The target is a YCII-related domain-containing protein from Actinomycetes.

Target sequence: MKYVLLFVDTEQFAADLEAMSPADRDRAFERVDAWMAEHAGVIRGGSKLQGPHTATTVRLDAPEPIVTDGPFVEGKEVVSGYLEVDVADLDEALRMVRGWPGCPVVEIRPLES

Starting nanobody, numbered sequentially along its chain: QVQLVESGGGLVQAGGSLRLSCAASGFISSMRVMAWYRQAPGKQRELVAAISNGGITTYADFVKGRFTISRGNAKNTVYLQMNSLSVEDTAVYYCATARNFWSVYYPPYWGQGTQVTVSS

A model of the two together, with the target as the first chain:
């Protein structure tokens, strides 16, 4: 079964990353790399996203498109990356995510296929 | 901008060994992962192995312990030691670099490749 993992940064997590020394930030990224390498057999693709200040939102429910800067939801939690994974079931996805060493929130969503 | 130059390909008999090398140059300070891909005729390009600056490695299932990825001392060179080669290993081998293991699925920089041909 295929799932998308949506990685969500909290405001505090983003602040903690900003406050890290370059060396501490490298160690944090190495832990993520180790998790990625451990699960490489089931990961099919993904990417880390730039910060929400780089987002552009387009609303198409008016006669002309409305374009605004920033993410579509002005909240404290923002999507910071995604992975597509191919695992046996949701229980396997949950076990995989339990070991995630990065941001504090991960949404697991099945692909419509 | 990053340039990648592969070398060490060639013709080898089945059961033999080759060592591929890749040298990266240009703006590579933010690139923490180097990887090898291969593409056989009529097939899609596939990951063979990847290694981080910290020495974390991953290998494709088809490698089965036959290949070893390593970095040079300066961390701008990557090697692929290929042992117990079979005809199915015949492909163009590409070096790639990326910021992290997230980016290894869509590496921004590729070499031009080196041909490996395994004869029976």
């Amino acid at each position: 079964m295929k799932y998308v993992l949506l990685f969500v940064d909290t405001e505090q997590f983003a602040a903690d990353l900003e406050a890290m020394s370059p060396a501490d930030r490298d160690r944090a990224f190495e832990r993520v790399d180790a998790w990625m390498a451990e699960h490489a057999g089931v990961i099919r693709g993904g990417s880390k996203l730039q910060g929400p200040h780089t987002a552009t939102t387009v609303r198409l429910d008016a006669p002309e498109p409305i374009v605004t800067d920033g993410p579509f939801v002005e909240g404290k939690e923002v999507v910071s990356g995604y992975l597509e994974v191919d695992v046996a079931d949701l229980d396997e996805a949950l076990r995989m995510v339990r070991g995630w060493p990065g941001c504090p929130v991960v949404e697991i969503r099945p692909l419509e296929s | 901008q990053v340039q990648l130059v592969e070398s060490g390909g060639g013709l080898v008999q089945a059961g033999g060994s080759l060592r591929l090398s890749c040298a990266a140059s240009g703006f590579i300070s933010s690139m923490r992962v180097m990887a090898w891909y291969r593409q056989a005729p009529g097939k899609q390009r596939e990951l063979v192995a990847a290694i981080s600056n910290g020495g974390i490695t991953t290998y494709a299932d088809f490698v089965k312990g036959r290949f070893t990825i390593s970095r040079g001392n300066a961390k701008n060179t990557v090697y692929l030691q290929m042992n117990s080669l079979s005809v199915e290993d015949t492909a163009v081998y590409y070096c790639a670099t990326a910021r992290n293991f997230w980016s290894v699925y869509y590496p921004p920089y590729w070499g031009q490749g080196t041909q490996v041909t395994v004869s029976s």

Every structure and binding outcome here is a computed prediction, and nothing is measured.

## Mutant 1: R32K/S103Q

R32K/S103Q on the binder: predicted binding is up versus the starting design. In CDR1, Arg32 rests against target Phe29, whereas Lys32 forms a salt bridge with target Asp26. Neither Ser103 nor Gln103 in CDR3 holds a steady contact. Elsewhere, binder Thr58 and Phe101 gain contacts with target Ala37, while binder Trp102 loses target Tyr82. The charge pair may help, but neither mutation is tested alone. This mutant becomes the parent.

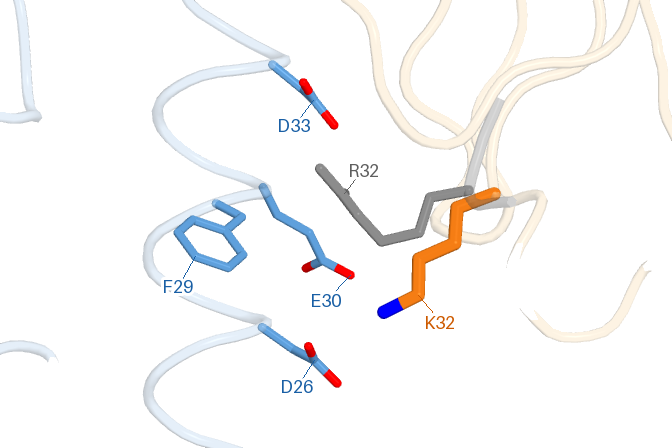
R32K, with the old side chain in gray, the new one in orange, and target Asp26, Phe29, Glu30 and Asp33 in blue. In every panel, a dashed line is a polar contact in that particular model; the discussion ignores those that don't recur across predictions.

## Mutant 2: W102N/Y106L

What W102N/Y106L does is sharply reduce predicted binding. In the parent's CDR3, Trp102 nestles among target Phe7, Met36, Ser47, Lys48, Gly81, Leu83 and Trp100, while Tyr106 only grazes target Gly46. The mutant cannot be placed reliably on the target. A small polar amide probably cannot replace the indole in this largely hydrophobic pocket, though Y106L may contribute. The parent stays.

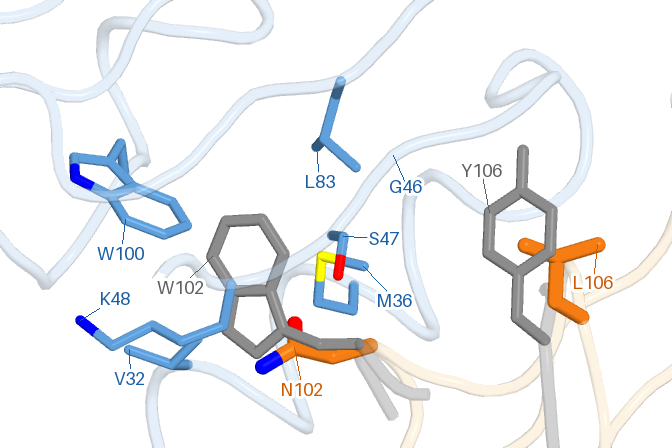
W102N/Y106L, with target residues including Met36, Gly46, Leu83 and Trp100.

## Mutant 3: T58A

Note on T58A: predicted binding goes up. In CDR2, Thr58 touches target Ala37 and Ala40 and hydrogen-bonds to the Ala37 backbone. Ala58 keeps only the packing against Ala37, but binder Asp61 now reaches target Gly41, and binder Tyr106 meets target Ser47. The smaller side chain may let the nanobody settle better against the helix, outweighing the lost hydrogen bond. T58A joins the parent.

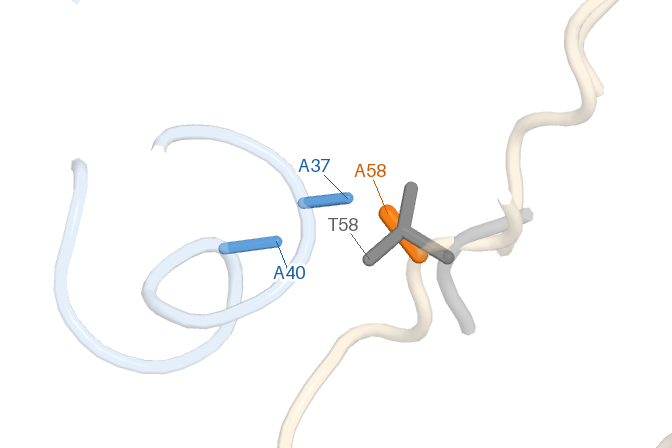
T58A beside target Ala37 and Ala40.

## Mutant 4: N100Y/W102Y

The computed effect of N100Y/W102Y on target engagement is a large reduction relative to the parent. Binder Asn100 in CDR3 only brushes target Asp33, while Trp102 occupies the pocket. With both tyrosines, no trustworthy bound arrangement emerges. Tyrosine may fill the pocket poorly despite being aromatic, or the added bulk at position 100 may disturb the loop. Neither mutation is kept.

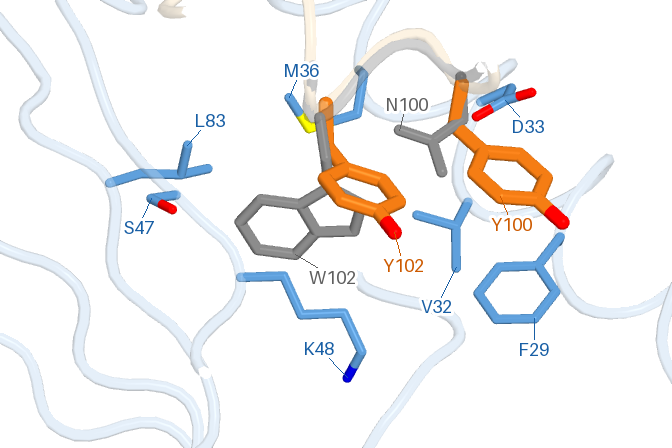
N100Y/W102Y, with target residues including Phe29, Asp33, Met36 and Leu83.

## Mutant 5: G54S/Y106N

Introduced into the parent, G54S/Y106N tightens modelled binding. Gly54 in CDR2 has no lasting contact, whereas Ser54 hydrogen-bonds to target Glu30, whose carboxylate is a natural partner for a hydroxyl. In CDR3, Asn106 gives up the contact that Tyr106 makes with target Ser47. The new hydrogen bond is a plausible source of the gain, although the two effects are not separated. Both mutations pass into the parent.

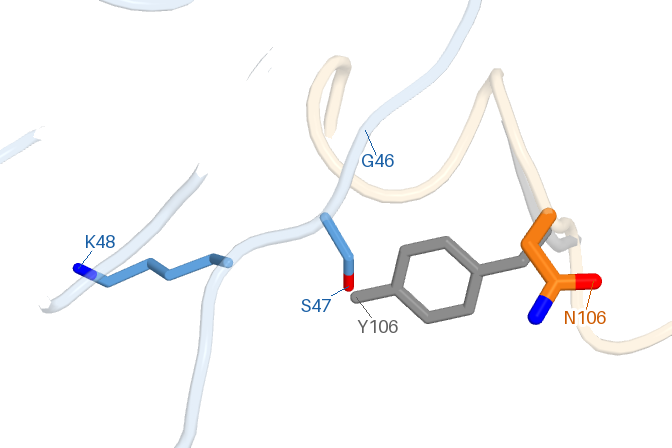
Y106N, with target Gly46, Ser47 and Lys48.

## Mutant 6: I56L/W102L

I56L/W102L is expected to weaken binding. In CDR2, Leu56 keeps the contacts of Ile56 with target Asp33 and Ala34 and adds Ala37, and binder Tyr105 picks up target Gly46. Leu102, however, retains only target Met36 from the tryptophan pocket. Hydrophobic character without the indole's breadth seems insufficient there. The parent is unchanged.

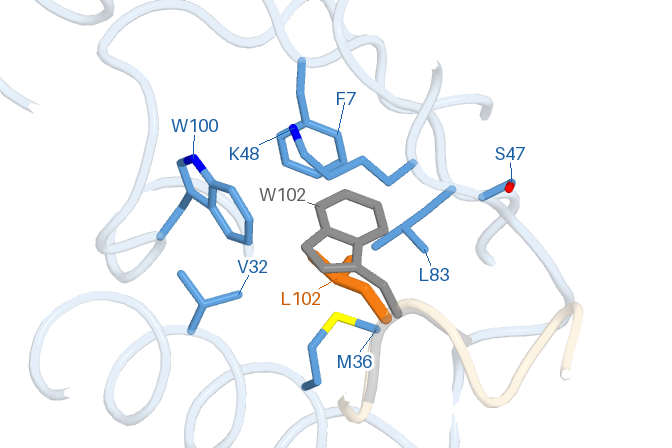
W102L, with target residues including Phe7, Met36, Leu83 and Trp100.

## Mutant 7: N100R/F101Y

N100R/F101Y on the binder: predicted binding is down versus the parent. Unlike Asn100, Arg100 forms salt bridges with target Asp26 and Asp33 and leans on Phe29. Tyr101 preserves the backbone hydrogen bond of Phe101 to target Asp33 and its packing against Asp33, Met36 and Ala37. Binder Ile56 loses target Asp33, but the contacts do not readily explain the decline. Both mutations are dropped.

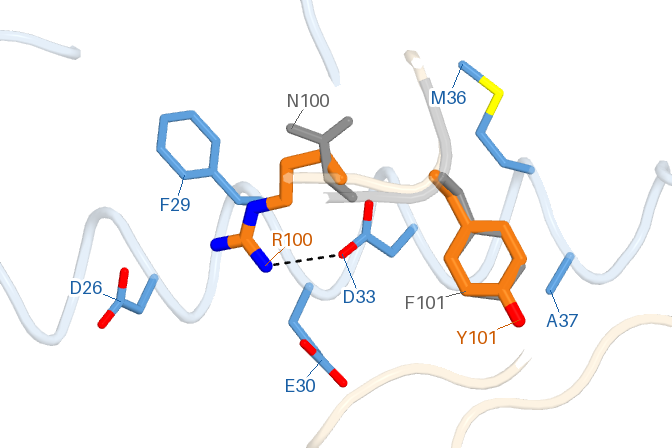
N100R/F101Y, with target residues including Asp26, Phe29, Asp33 and Met36.

## Mutant 8: F101K/W102D

What F101K/W102D does is cut predicted binding severely. In the parent, Phe101 lies along the target helix at Asp33, Met36 and Ala37, and Trp102 fills the adjacent pocket. The mutant has no dependable placement, so its contacts are unknown. Swapping both rings for charged groups probably removes nonpolar packing and makes the loop costly to bury. The parent stays.

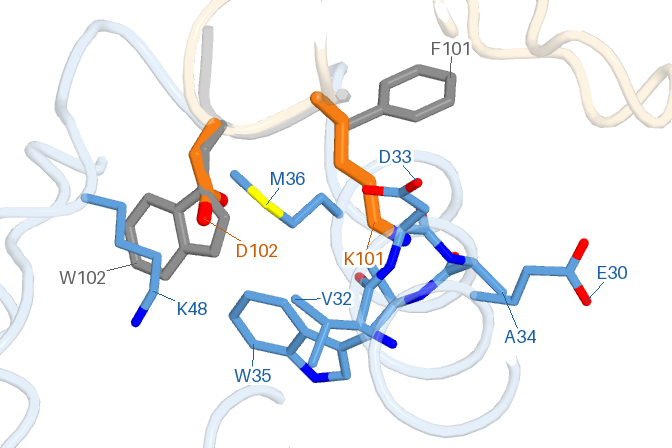
F101K/W102D laid onto the parent's pose, with target residues including Val32, Asp33, Met36 and Lys48.

## Mutant 9: F101I/Y105F

Note on F101I/Y105F: computed binding goes down steeply. Ile101 still touches target Asp33 and Met36 but loses Ala37 and the backbone hydrogen bond to Asp33. Further along CDR3, Phe105 keeps the contacts of Tyr105 with target Ile43 and Gly45 and adds Met36. The visible losses lie at position 101, where a β-branched residue may shift the backbone, but the missing tyrosine hydroxyl could also matter. Neither mutation is kept.

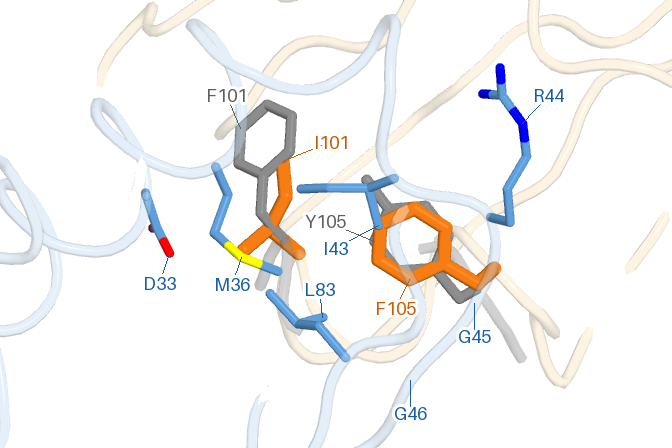
F101I/Y105F, with target residues including Asp33, Met36, Ile43 and Gly45.

## Mutant 10: K32N/W102E

With K32N/W102E, predicted target engagement is greatly reduced relative to the parent. Lys32 only skims target Asp26 in this parent, so Asn32, with no stable contact, gives up little. Glu102 loses the tryptophan's pocket contacts and touches only target Val32. That is the likelier cause, since a carboxylate is poorly suited to nonpolar surroundings. The parent is retained.

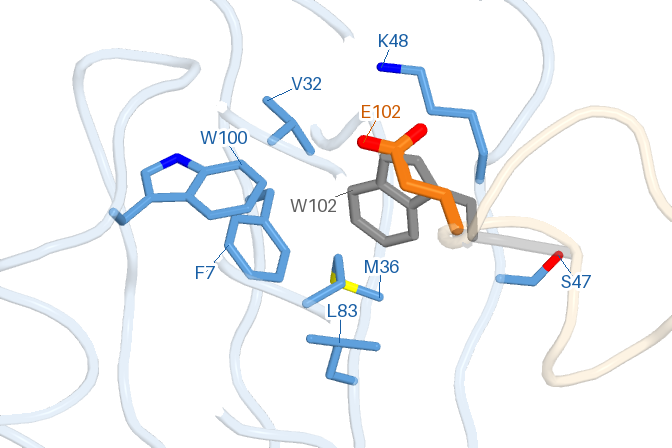
W102E, with target residues including Phe7, Val32, Met36 and Leu83.

## Mutant 11: F101L/W102Q

Built into the parent, F101L/W102Q loosens modelled binding. Leu101 keeps the backbone hydrogen bond to target Asp33 and the packing against Asp33 and Met36, but loses Ala37. Gln102 reaches only target Met36 and Lys48, while binder Tyr105 gains target Gly46. Both replacements cover less of the target than the rings do, which probably accounts for the decline. Neither is carried forward.

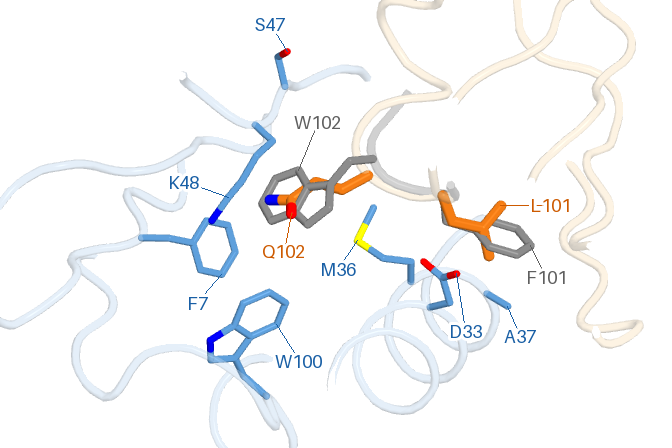
F101L/W102Q, with target residues including Asp33, Met36, Ala37 and Lys48.

## Mutant 12: S54G/Y105K

S54G/Y105K is expected to weaken binding greatly. Gly54 forfeits the hydrogen bond to target Glu30. Lys105 hydrogen-bonds to the backbone of target Ala40 and Ile43 and lies against Ile43 and Arg44, but it leaves Gly45 and brings its positive charge close to that of Arg44. Binder Phe101 also loses its backbone bond to target Asp33. Repulsion and the lost bonds plausibly outweigh the new contacts. The parent stays.

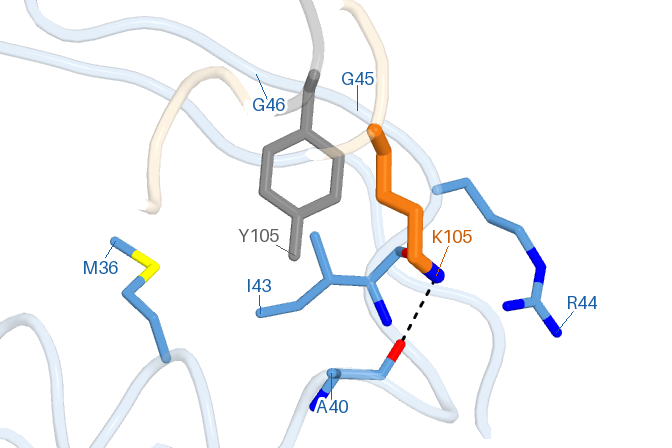
Y105K, with target residues including Ala40, Ile43, Arg44 and Gly45.

## Mutant 13: S54G/A58T

S54G/A58T on the binder: predicted binding is down versus the parent. Both CDR2 positions return to their starting residues. Thr58 regains target Ala40 and the hydrogen bond to the Ala37 backbone, while Gly54 loses the bond to target Glu30. The result agrees with the earlier preference for Ala58 and fits a useful role for Ser54, without isolating it. Both reversions are discarded.

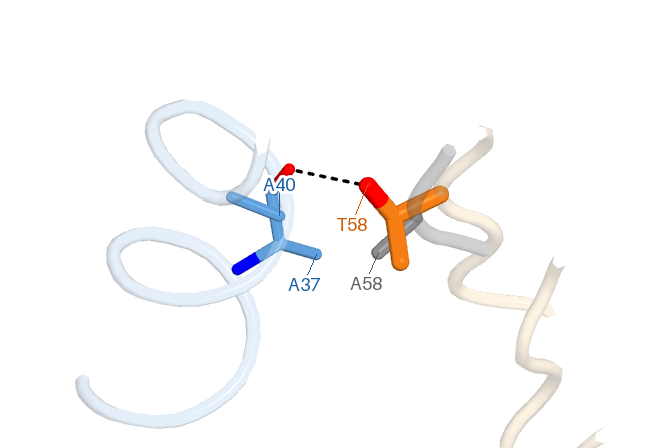
A58T beside target Ala37 and Ala40.

## Mutant 14: Y59L/W102D

What Y59L/W102D does is lower computed binding by a wide margin. Tyr59 in CDR2 only brushes target Ala40 and Gly41, and Leu59 remains marginal at Ala40. Asp102 touches target Lys48 and makes a backbone-to-backbone hydrogen bond with it, but abandons the rest of the pocket. That bond appears to be a poor substitute for a buried indole. The parent is unchanged.

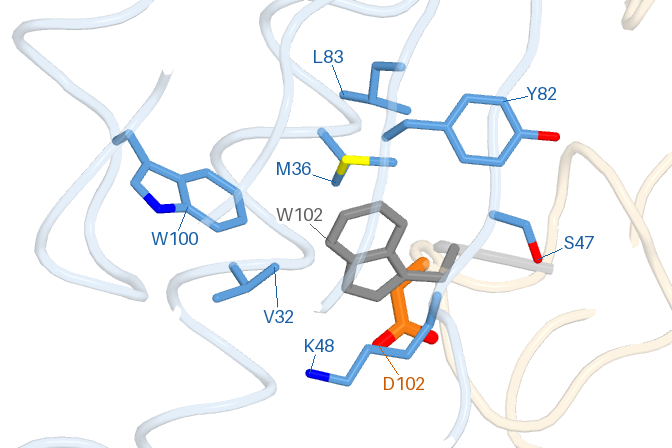
W102D, with target residues including Met36, Lys48, Leu83 and Trp100.

## Mutant 15: Y59F/F101W

Note on Y59F/F101W: predicted binding goes down. Phe59 loses the faint contacts of Tyr59. Trp101 covers target Asp33, Met36 and Ala37 as Phe101 does, but lacks the backbone hydrogen bond to Asp33, while binder Tyr105 gains a bond to the backbone of target Met36. The larger ring may nudge CDR3 out of position. Neither mutation is kept.

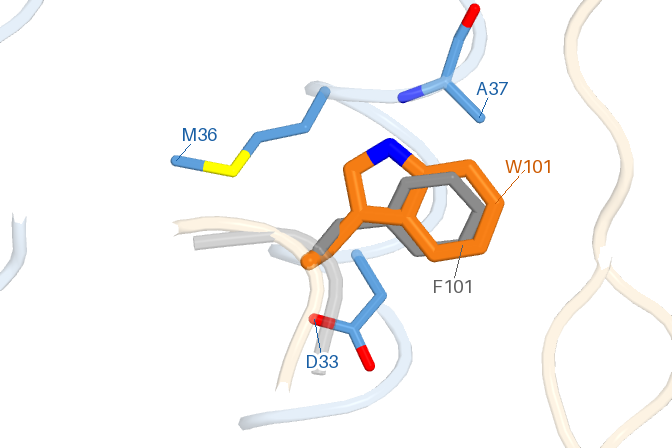
F101W, with target Asp33, Met36 and Ala37.

## Mutant 16: V33A

The modelled effect of V33A on target engagement is a large drop relative to the parent. Neither Val33 nor Ala33 in the binder's CDR1 makes steady contact with the target, yet binder Phe101 loses its backbone hydrogen bond to target Asp33. The effect therefore looks indirect: valine may support the shape of CDR3 in a way the smaller alanine cannot. The parent keeps Val33.

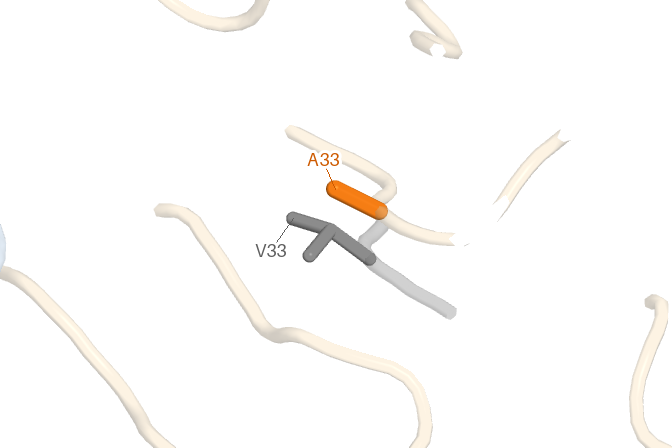
V33A, with no target residue close enough to be drawn.

## Mutant 17: S54T/Y105T

Placed in the parent, S54T/Y105T loosens predicted binding. Thr54 touches target Glu30 but lacks the hydrogen bond of Ser54, perhaps because its methyl group reorients the hydroxyl. Thr105 keeps target Ile43 and Gly45 and adds Arg44, yet binder Phe101 again loses its backbone bond to target Asp33. Either lost bond could contribute. The parent stays.

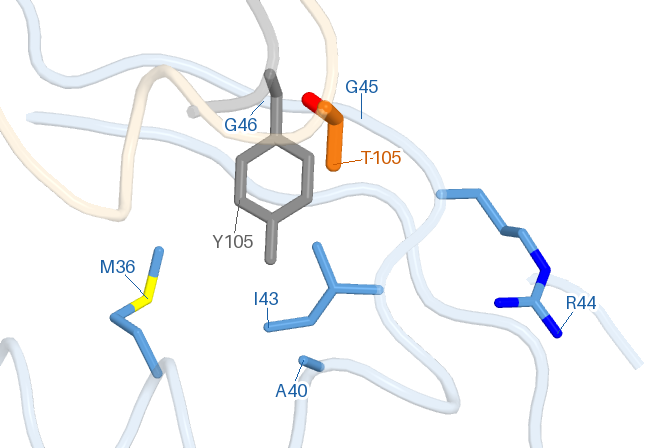
Y105T, with target residues including Ile43, Arg44 and Gly45.

## Final design

The best design is mutant 5, which carries R32K/G54S/T58A/S103Q/Y106N. It is predicted to bind far better than the starting nanobody, and its interface is modelled with confidence.

Final sequence: QVQLVESGGGLVQAGGSLRLSCAASGFISSMKVMAWYRQAPGKQRELVAAISNSGITAYADFVKGRFTISRGNAKNTVYLQMNSLSVEDTAVYYCATARNFWQVYNPPYWGQGTQVTVSS

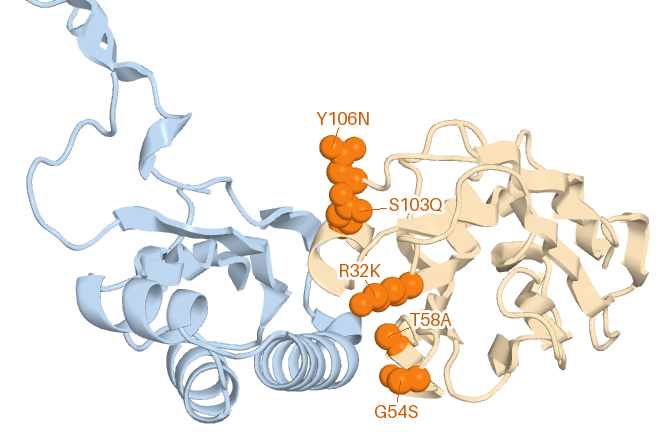
The whole final complex, with the target in pale blue, the binder in pale orange and the side chains that differ from the start as orange spheres.

## What this target wants

The predictions favor an interface carried by aromatic residues in CDR3. Binder Trp102 fills the pocket lined by target Phe7, Met36, Leu83 and Trp100. Every mutant replacing it fares worse, whether the substitute is aliphatic, aromatic, polar or acidic, although each also carries a second mutation. With the same caveat, phenylalanine is preferred at binder position 101, along target Asp33, Met36 and Ala37, and tyrosine at 105, against target Ile43 and Gly45.

In CDR2, the favored residues are a small hydrogen-bond donor, Ser54, facing target Glu30, a hydrophobic Ile56 over target Asp33 and Ala34, and a compact Ala58 against target Ala37. Framework Asp61 adds a contact with target Gly41, and binder Val33 is worth keeping despite having no steady target contact.

The predictions argue against shrinking or charging binder position 102, placing a positive charge beside target Arg44, and disturbing the backbone hydrogen bond between binder Phe101 and target Asp33. Extra salt bridges or hydrogen bonds do not by themselves ensure better predicted binding.